# Refining a nanobody against an emp24/gp25L/p24 family protein

The target is an emp24/gp25L/p24 family protein from Lachnospiraceae; the sequence shown may be one domain of it. The binder is a nanobody, a single antibody domain that usually contacts its target through three loops, CDR1 to CDR3. Its residues are numbered sequentially along the chain shown, not by an antibody scheme.

Target sequence: MDTDFYNIAFEQMNSTHSHNIDMDAGESIKVKIISKSGKISVQVYNEDDQPVYRGDDVTDAEFEIQINEKGTYRLCVSGKKAKGHVIFSRCKEEKDIKNE

Starting binder sequence: QVQLVESGGGSVQPGESLRLSCQASGRSISSLDVAWYRQAPGKQRELVARIDLGGSTTYGDSAWGRFTISRDNTRNTVYLQMTSLNVEDTAVYYCNGELYLGSSSNWGIFYWGRGTQVTVSS

Structure prediction before any mutation:
Amino acid sequence: MDTDFYNIAFEQMNSTHSHNIDMDAGESIKVKIISKSGKISVQVYNEDDQPVYRGDDVTDAEFEIQINEKGTYRLCVSGKKAKGHVIFSRCKEEKDIKNE
Amino acid sequence: QVQLVESGGGSVQPGESLRLSCQASGRSISSLDVAWYRQAPGKQRELVARIDLGGSTTYGDSAWGRFTISRDNTRNTVYLQMTSLNVEDTAVYYCNGELYLGSSSNWGIFYWGRGTQVTVSS
């Protein structure tokens, strides 16, 4: 279990916020989205500035993004009169338990 | 873990042909929209060709008329047949797979291969 994460809560957001996080291959980014009102968009980009996830006007969701390449990933959250919460967490595979 | 592995790159002379392959593992290629992108040093990555789940194809301006994308679900592979290559086609070619989440449009996870180098020089 990892604790590196980006956690943003907003009451009426009309902007874009970003956060960089270093990831290793085989890890995942867990994303939790709670949309109470307005519009929320979320994107995740790799070091080549290419999307590994894109969601426009998303609703409540929880999912994982597989990381295939070690590198710095850019997490973007955008809103239009947005109220809600977006949480990014690092998930390591259970390989530490099974990698003997 | 889903992986996309490109192969078939190499060095060729202008006018020659190459066939690139993108093989998926960990997931059926039939579940992905698949695209080829390329990136030359110092340039933005650009779309070369895309094939969607229904088999419809889209080509970037630089590839139109010369390149063909095709899907072989039995081999879990997508191909890019490149003909009439010229020096401007020199780039790293990347396979991209898009997995749509849920029933909503505009939601997707993208899988990227590590790329295969294509070099065209006389």
């Amino acid at each position: 279990m990892d604790t590196d994460f980006y956690n943003i809560a907003f009451e009426q957001m009309n902007s874009t916020h970003s956060h960089n996080i270093d990831m290793d291959a085989g890890e995942s980014i867990k994303v939790k989205i709670i949309s109470k009102s307005g519009k929320i968009s979320v994107q995740v980009y790799n070091e080549d500035d290419q999307p590994v996830y894109r969601g426009d006007d998303v609703t409540d969701a929880e999912f994982e993004i597989q990381i295939n390449e070690k590198g710095t990933y850019r997490l973007c959250v955008s809103g239009k009169k947005a109220k809600g919460h977006v949480i990014f967490s690092r998930c390591k595979e259970e390989k530490d338990i099974k990698n003997e | 873990q889903v992986q996309l592995v490109e192969s078939g790159g190499g060095s060729v002379q202008p006018g020659e042909s190459l066939r690139l392959s993108c093989q998926a593992s960990g997931r059926s290629i039939s579940s992905l929209d698949v695209a080829w992108y390329r990136q030359a040093p110092g340039k933005q990555r650009e779309l070369v060709a895309r094939i969607d789940l229904g088999g419809s194809t889209t080509y970037g301006d630089s590839a139109w008329g010369r390149f063909t994308i095709s899907r072989d679900n039995t081999r879990n592979t997508v191909y890019l047949q490149m003909t009439s290559l010229n020096v401007e086609d020199t780039a790293v070619y990347y396979c991209n797979g898009e997995l749509y989440l849920g029933s909503s449009s505009n939601w997707g996870i993208f899988y990227w291969g590590r790329g295969t180098q294509v070099t065209v020089s006389s």

Every structure and binding outcome here is computed, not measured, and would need experiments to confirm it.

The site combines two target strands, around Val52 to Asp56 and Ala61 to Gln66, with neighboring loops. In the starting model, most of the binder's contacts come from CDR3. Its Leu101 rests against target Tyr53 and Phe63, Trp107 covers Gly55, Val58, Thr59 and Ala61, and Phe110 lies along Pro51 to Arg54. The backbones of binder Asn106, Gly108 and Phe110 hydrogen-bond to those of target Asp56, Arg54 and Val52. At the edges, framework Arg45 and Arg114 form salt bridges with target Asp48 and Glu69, framework Trp112 meets Gln50 and Pro51, and the binder's first two residues reach Gln66 and Asn68.

In each round, one or two replacements are made in the parent sequence, the best design so far. A variant becomes the new parent only if it is predicted to bind better.

## Round 1: Ile109Tyr/Phe110Leu

Both replacements fall in CDR3. Benchmarked against the parent sequence, the Ile109Tyr/Phe110Leu variant is predicted to rank much lower for binding, and the parent stays. In the parent, Ile109 makes light contact with target Val52, Tyr53, Glu64 and Ile65, while Phe110 covers Pro51 to Arg54. The variant's model settles on no reliable placement, so its new contacts cannot be read. Losing the aromatic ring at 110 may contribute, but the pair leaves the two effects unseparated.

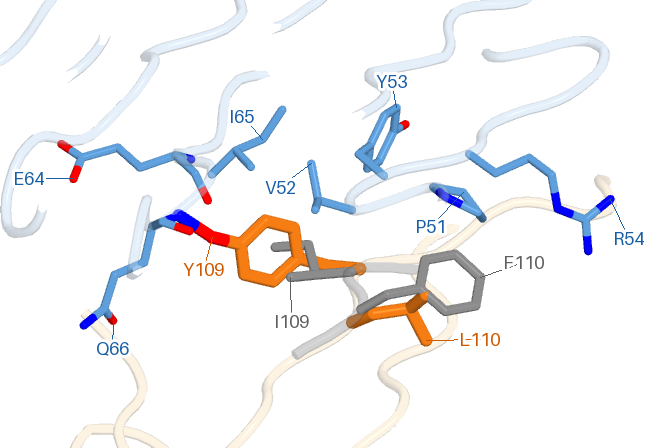
Ile109Tyr/Phe110Leu near target residues Pro51 to Arg54 and Glu64 to Gln66, with the old side chains gray, the new ones orange and the target blue. Only one of the repeated predictions is pictured each time, with dashes for its possible hydrogen bonds; the discussion ignores those that don't recur across predictions.

## Round 2: Gly108Lys

This replacement sits in CDR3, beside target Arg54. With Gly108Lys, predicted binding deteriorates versus the parent sequence, which is kept. The backbone hydrogen bonding between position 108 and Arg54 survives, so the listed contacts do not show what is lost. One plausible reason is charge: lysine places a second positive group close to Arg54.

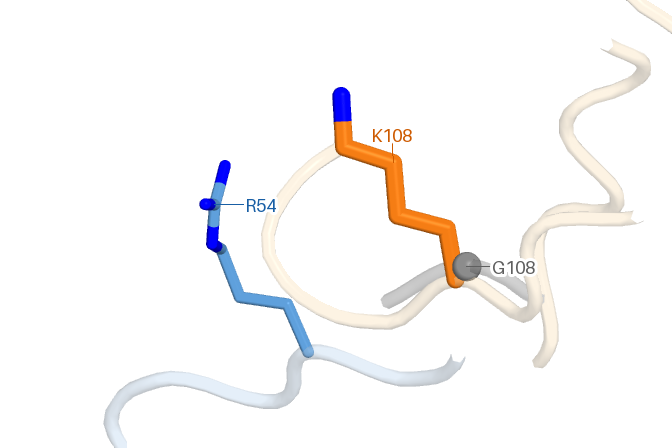
Gly108Lys beside target Arg54.

## Round 3: Ser103Pro

Ser103 belongs to CDR3 but has no lasting contact with the target. Ser103Pro yields a binder that is predicted to grip the target about as firmly as the parent sequence does, and the parent is retained. Proline makes no lasting contact either. A position that does not touch the target has little direct influence on binding, which probably explains the result.

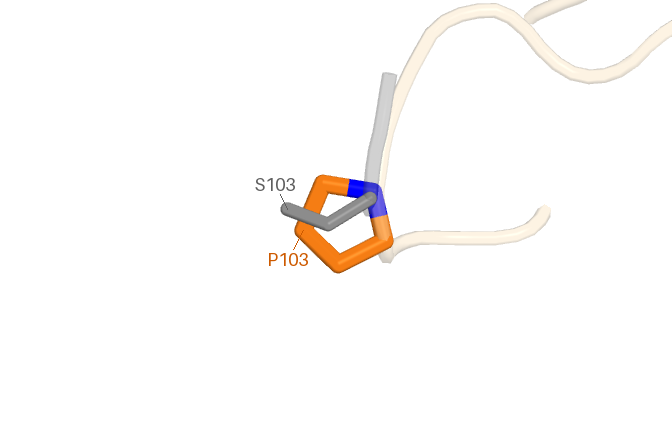
Ser103Pro, with no target residue close enough to be drawn.

## Round 4: Leu101His/Trp107His

Two large nonpolar or aromatic CDR3 side chains become histidine. For the Leu101His/Trp107His variant, binding to the target probably improves, and it becomes the new parent sequence. His101 keeps the contact with target Phe63 but gives up Tyr53. His107 leaves Gly55, Thr59 and Ala61, stays against Val58, and gains both packing and a hydrogen bond with Tyr53. That polar contact may be part of the benefit, though this round cannot say which histidine is responsible.

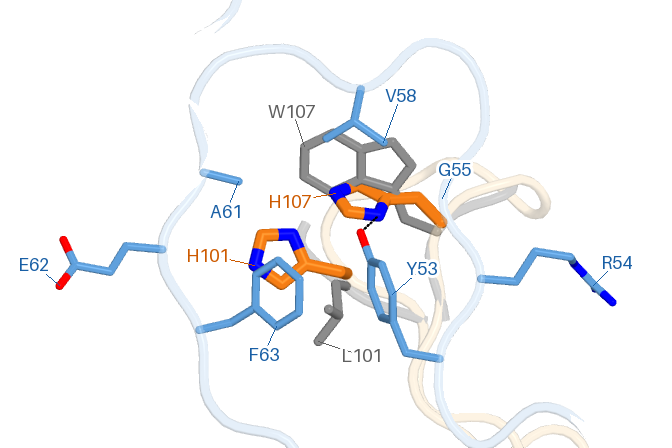
Leu101His/Trp107His near target residues Tyr53 to Gly55, Val58 and Ala61 to Phe63.

## Round 5: Glu98Trp/His107Ile

Glu98, a CDR3 residue without lasting target contact, becomes tryptophan, and the new His107 becomes isoleucine. Benchmarked against the parent sequence, the Glu98Trp/His107Ile variant is predicted to rank much lower for binding, so it is dropped. Trp98 now rests against target Arg54. Ile107 still touches Tyr53 and Val58 and adds Gly55, but the hydrogen bond to Tyr53 is gone. Isoleucine's nonpolar side chain cannot replace that bond, a likely cost, although Glu98Trp may also do harm.

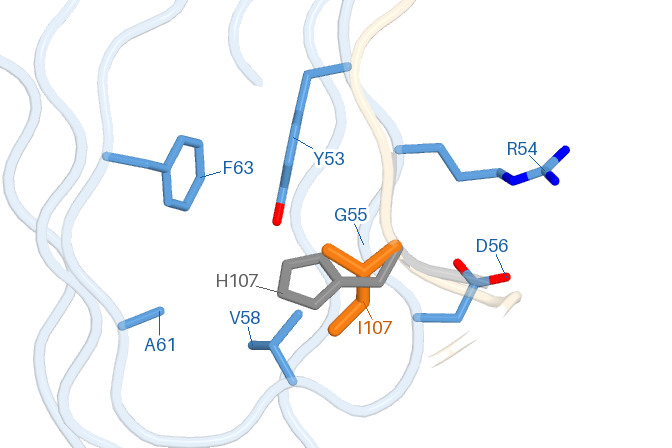
His107Ile near target residues Tyr53 to Asp56, Val58, Ala61 and Phe63.

## Round 6: Asn106Tyr/Ile109Arg

Both positions lie in the part of CDR3 that runs along the target. With Asn106Tyr/Ile109Arg, predicted binding deteriorates versus the parent sequence, which remains in place. Tyr106 preserves the backbone hydrogen bonding with target Asp56 and adds packing against Arg54 and Asp56. Arg109 hydrogen-bonds through its side chain to the backbone of Glu64, where isoleucine had lightly touched Val52, Tyr53, Phe63 and Glu64. Contacts are gained, yet binding is not. Putting a charged side chain where a nonpolar one sat may be costly, but the pair does not isolate it.

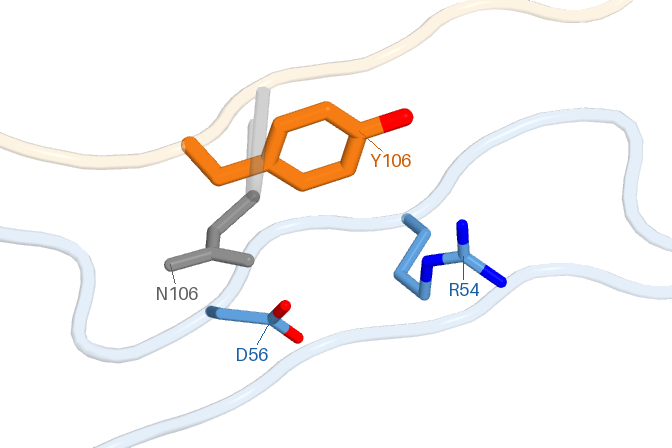
Asn106Tyr beside target Arg54 and Asp56.

## Round 7: Gly108Ser

Position 108, next to target Arg54, is changed again, this time to serine. The Gly108Ser binder is predicted to grip the target more firmly than the parent sequence, and it is carried forward. The backbone hydrogen bonding with Arg54 is unchanged. Nearby, His107 shifts its packing from Val58 to Phe63, and Tyr111 loses its firm contact with Gln66. These contacts do not fully account for the gain. Compared with the lysine of Round 2, serine is small and uncharged, which may be why the position accepts it.

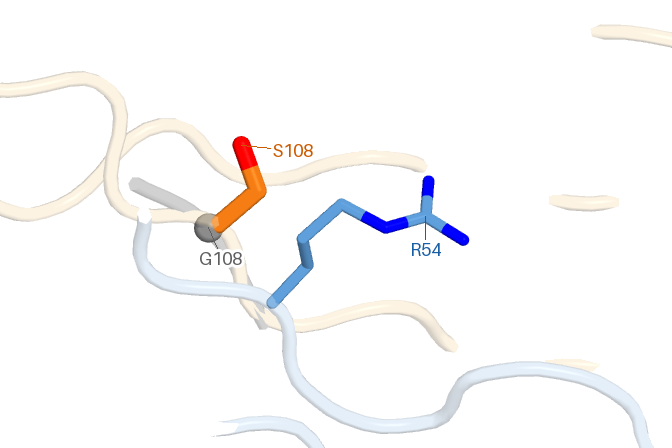
Gly108Ser beside target Arg54.

## Round 8: Ser105Gly/Ser108Gly

Two CDR3 serines become glycine, one of them the residue just introduced at 108. For the Ser105Gly/Ser108Gly variant, binding to the target probably deteriorates, and the parent sequence stands. Ser105's light contact with target Asp57, Val58 and Thr59 disappears, while the backbone hydrogen bonding at 108 persists. His107 moves back to Val58, leaving Tyr53 and Phe63, and Tyr111 again rests on Gln66. The loss agrees with Round 7's preference for serine at 108, but Ser105Gly could also contribute.

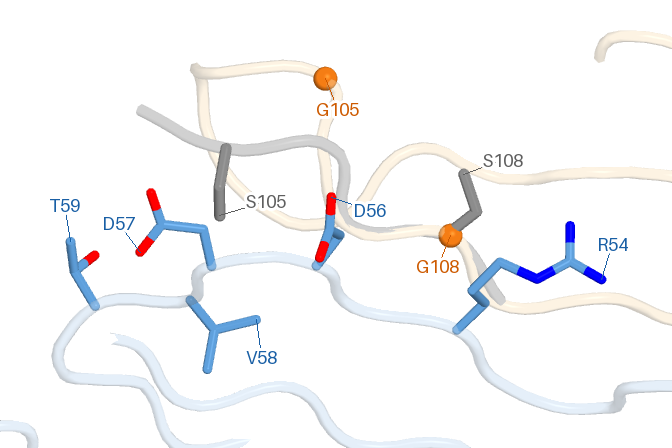
Ser105Gly/Ser108Gly near target residues Arg54 and Asp56 to Thr59.

## Round 9: Ile29Val/Thr58Ser

These replacements lie outside CDR3, at binder Ile29 in CDR1 and binder Thr58 in CDR2. Benchmarked against the parent sequence, the Ile29Val/Thr58Ser variant is predicted to rank about equally for binding, so the parent is unchanged. Neither position has lasting target contact before or after. Both swaps are also conservative, trimming a side chain while keeping its character. Tyr111 regains its packing on target Gln66, with no visible benefit.

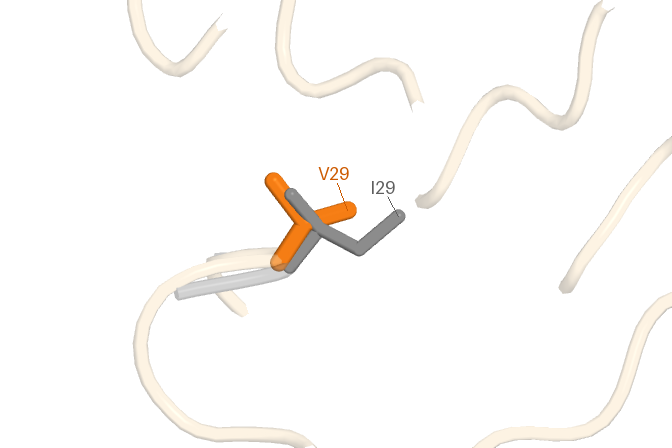
Ile29Val, with no target residue close enough to be drawn.

## Round 10: Asp52Ser

Asp52 is a CDR2 residue with no lasting contact with the target. With Asp52Ser, predicted binding holds about steady versus the parent sequence, which is kept. Serine makes no lasting contact either. Removing this negative charge appears to matter little, probably because it lies away from the interface.

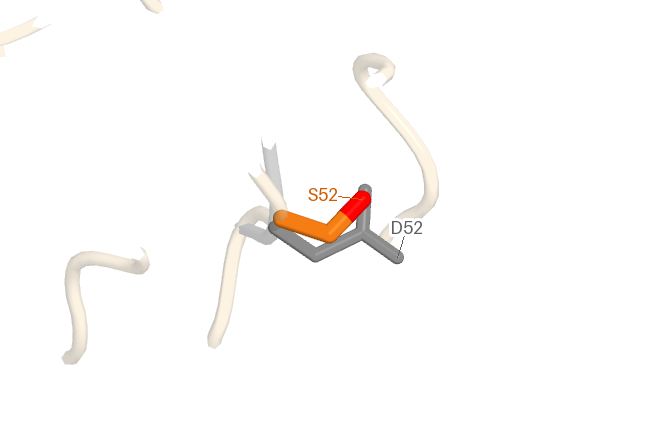
Asp52Ser, with no target residue close enough to be drawn.

## Round 11: Ser104Gly/Tyr111Lys

Both are CDR3 positions with only slight contact: Ser104 with target Thr59, and Tyr111 with target Gln66. Ser104Gly/Tyr111Lys yields a binder predicted to grip the target less firmly than the parent sequence, which stays. Lys111 gains a side-chain hydrogen bond to the backbone of Gln66, but the hydrogen bond from Val2's backbone to Gln66 is lost. Asn106 picks up a bond to the backbone of Asp57, and His107 exchanges Phe63 for Val58. The new polar contacts evidently do not compensate, and the pair does not show which replacement is at fault.

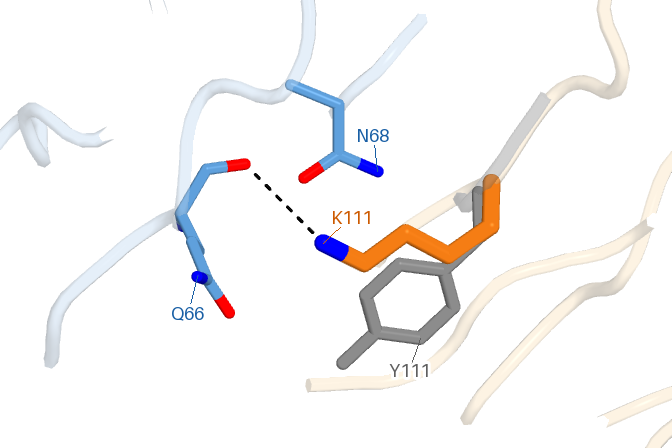
Tyr111Lys near target Gln66 and Asn68.

## Round 12: Phe110Glu

Phe110 is altered alone, at the center of the strand contact. For the Phe110Glu variant, binding to the target probably deteriorates by a large margin, and the parent sequence is retained. Glu110 keeps the backbone hydrogen bonding with target Val52 and forms a salt bridge with Arg54, as does Glu98. It loses the packing on Tyr53, however, and Arg45's salt bridge with Asp48 also vanishes. The likely reason is that a charged side chain cannot replace the broad nonpolar surface of phenylalanine.

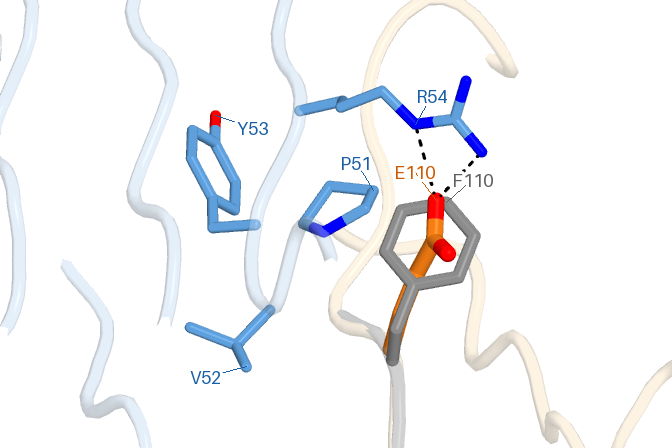
Phe110Glu near target residues Pro51 to Arg54.

## Round 13: Asp52Ser/His101Leu

The CDR2 change from Round 10 returns, joined by a CDR3 change that restores the original leucine at 101. Benchmarked against the parent sequence, the Asp52Ser/His101Leu variant is predicted to rank higher for binding and becomes the new parent. Leu101 rests against both target Tyr53 and Phe63, where His101 reached only Phe63, and His107 regains Val58. Asp52Ser alone made little difference in the same parent, so the gain most likely comes from His101Leu, whose nonpolar side chain suits these two aromatic residues. By extension, the benefit in Round 4 probably came from Trp107His.

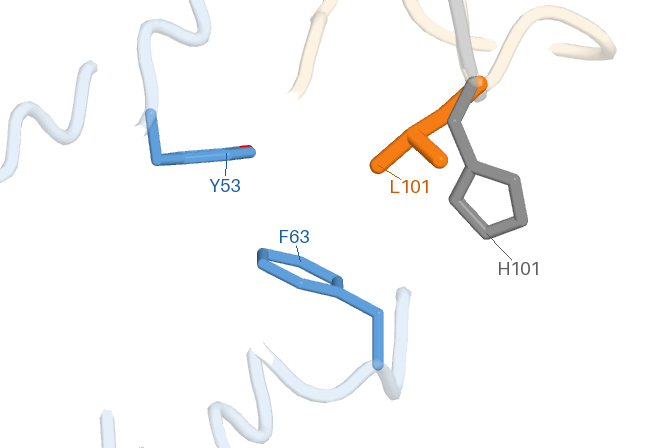
His101Leu near target Tyr53 and Phe63.

## Round 14: Ser104Asn/Ile109Val

In the current model, Ser104 hydrogen-bonds to target Thr59, and Ile109 lightly touches Val52, Tyr53 and Phe63 to Ile65. With Ser104Asn/Ile109Val, predicted binding is about the same as for the parent sequence, which is kept. Asn104 loses the bond to Thr59. Val109 keeps most of the light contacts, missing only Phe63, and Tyr111 returns to Gln66. Valine is nonpolar like isoleucine, which may be why it is tolerated.

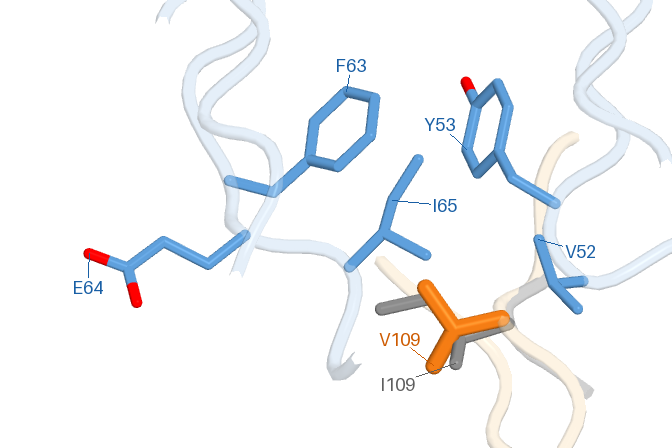
Ile109Val near target residues Val52, Tyr53 and Phe63 to Ile65.

## Round 15: Ser104Asn/Ser105Gly

Here Ser104Asn is paired with Ser105Gly, again in CDR3. The Ser104Asn/Ser105Gly binder is predicted to grip the target about as firmly as the parent sequence, and the parent remains. Ser104 loses its hydrogen bond to target Thr59. Ser105 loses its hydrogen bonds to the same residue, along with its packing on Val58. That so much contact can go at so little cost suggests that these polar interactions add little to predicted binding.

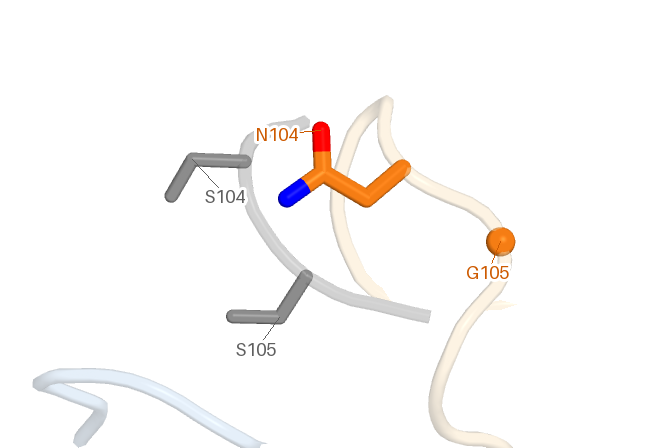
Ser104Asn/Ser105Gly, with the old binder laid onto the new pose and no target residue close enough to be drawn.

## Round 16: Asn106Gly/Tyr111Ala

Two CDR3 side chains are cut back, one at each end of the stretch that pairs with the target. For the Asn106Gly/Tyr111Ala variant, binding to the target probably deteriorates, and the parent sequence stays. Gly106 keeps the backbone hydrogen bonding with target Asp56. Ala111 loses the slight contact with Gln66, and Val2's backbone hydrogen bond to Gln66 goes too. Lost side-chain surface near Gln66 may matter, but the two replacements are not separated.

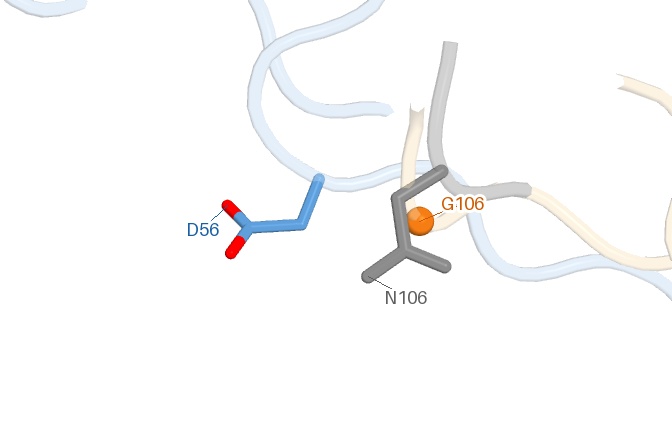
Asn106Gly beside target Asp56.

## Round 17: Ser105Tyr/Phe110Arg

Ser105 gains a large aromatic side chain, and Phe110 a long, positively charged one. Benchmarked against the parent sequence, the Ser105Tyr/Phe110Arg variant is predicted to rank lower for binding and is set aside. Tyr105 has none of Ser105's contacts with target Val58 and Thr59. Arg110 keeps the backbone hydrogen bonding with Val52 and the packing on Pro51 and Val52, but loses Tyr53 and sits near Arg54, a like charge. That repulsion is a plausible cause, though Ser105Tyr may contribute.

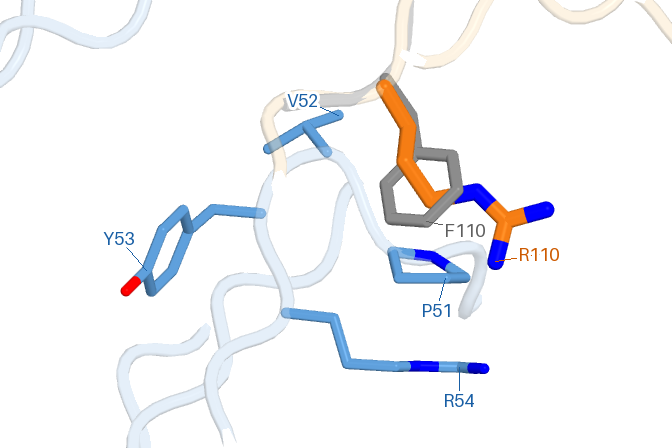
Phe110Arg near target residues Pro51 to Arg54.

## Round 18: Asn106His

Asn106 is changed alone, beside target Asp56. With Asn106His, predicted binding holds about steady versus the parent sequence, which is kept. The backbone hydrogen bonding with Asp56 is the same before and after. Because the backbone makes this contact, the swap of one polar side chain for another probably matters little.

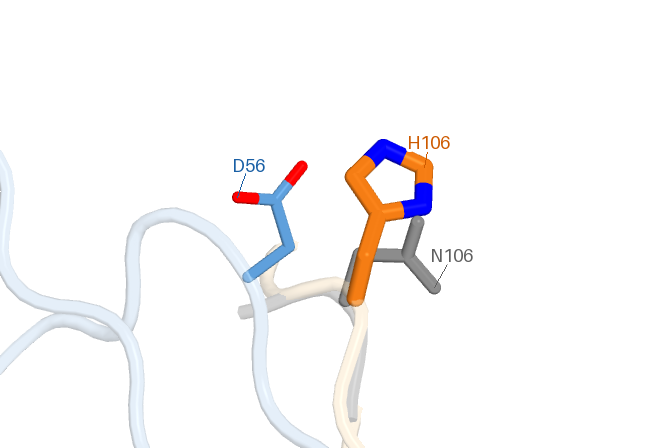
Asn106His beside target Asp56.

## The final design

The best design is the parent sequence set in Round 13. It differs from the start by Asp52Ser, Trp107His and Gly108Ser, and its predicted binding is far better than the start's.

Final binder sequence: QVQLVESGGGSVQPGESLRLSCQASGRSISSLDVAWYRQAPGKQRELVARISLGGSTTYGDSAWGRFTISRDNTRNTVYLQMTSLNVEDTAVYYCNGELYLGSSSNHSIFYWGRGTQVTVSS

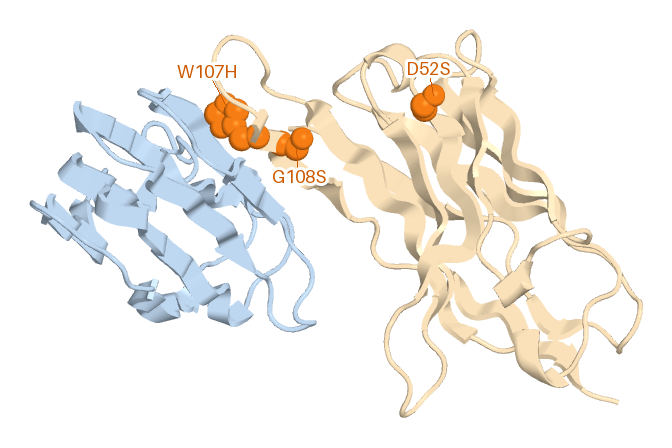
The whole final complex, with the target pale blue, the binder pale orange and the side chains that differ from the start shown as orange spheres.

## What this target wants from a binder

The predictions favor a CDR3 that lies along target residues Val52 to Asp56, with backbone hydrogen bonds from positions 106, 108 and 110. Those bonds are not enough by themselves: they persist in several weaker variants, so the side chains decide much of the outcome.

Position 110 calls for a large aromatic residue. Phenylalanine covers Pro51 to Arg54, and glutamate alone is strongly disfavored despite its salt bridge with Arg54. Leucine and arginine also appear in weaker variants, though each time with a second replacement.

Position 101 favors a nonpolar side chain against Tyr53 and Phe63, with leucine predicted to be better than histidine. Position 107 appears to favor histidine, which can both pack on Tyr53 and hydrogen-bond to it. The evidence against tryptophan and isoleucine there is indirect, because each comparison involves a paired change.

Position 108 favors small, uncharged serine over glycine, and lysine does poorly beside Arg54. Position 109 seems to accept isoleucine or valine; tyrosine and arginine occur only in weaker pairs.

Other positions are more forgiving. Asparagine and histidine are about equal at 106, and the hydrogen bonds from Ser104 and Ser105 to Thr59 look dispensable. Tyr111 is best left alone for now, since lysine and alanine both appear in weaker pairs. The framework contacts of Arg45 with Asp48 and of Trp112 with Gln50 and Pro51 were never tested directly, so keeping them is simply the cautious choice.

Above all, the predictions advise against giving up nonpolar contact with Tyr53 for a new charge, and against placing positive charge near Arg54. An added hydrogen bond or salt bridge does not guarantee a gain.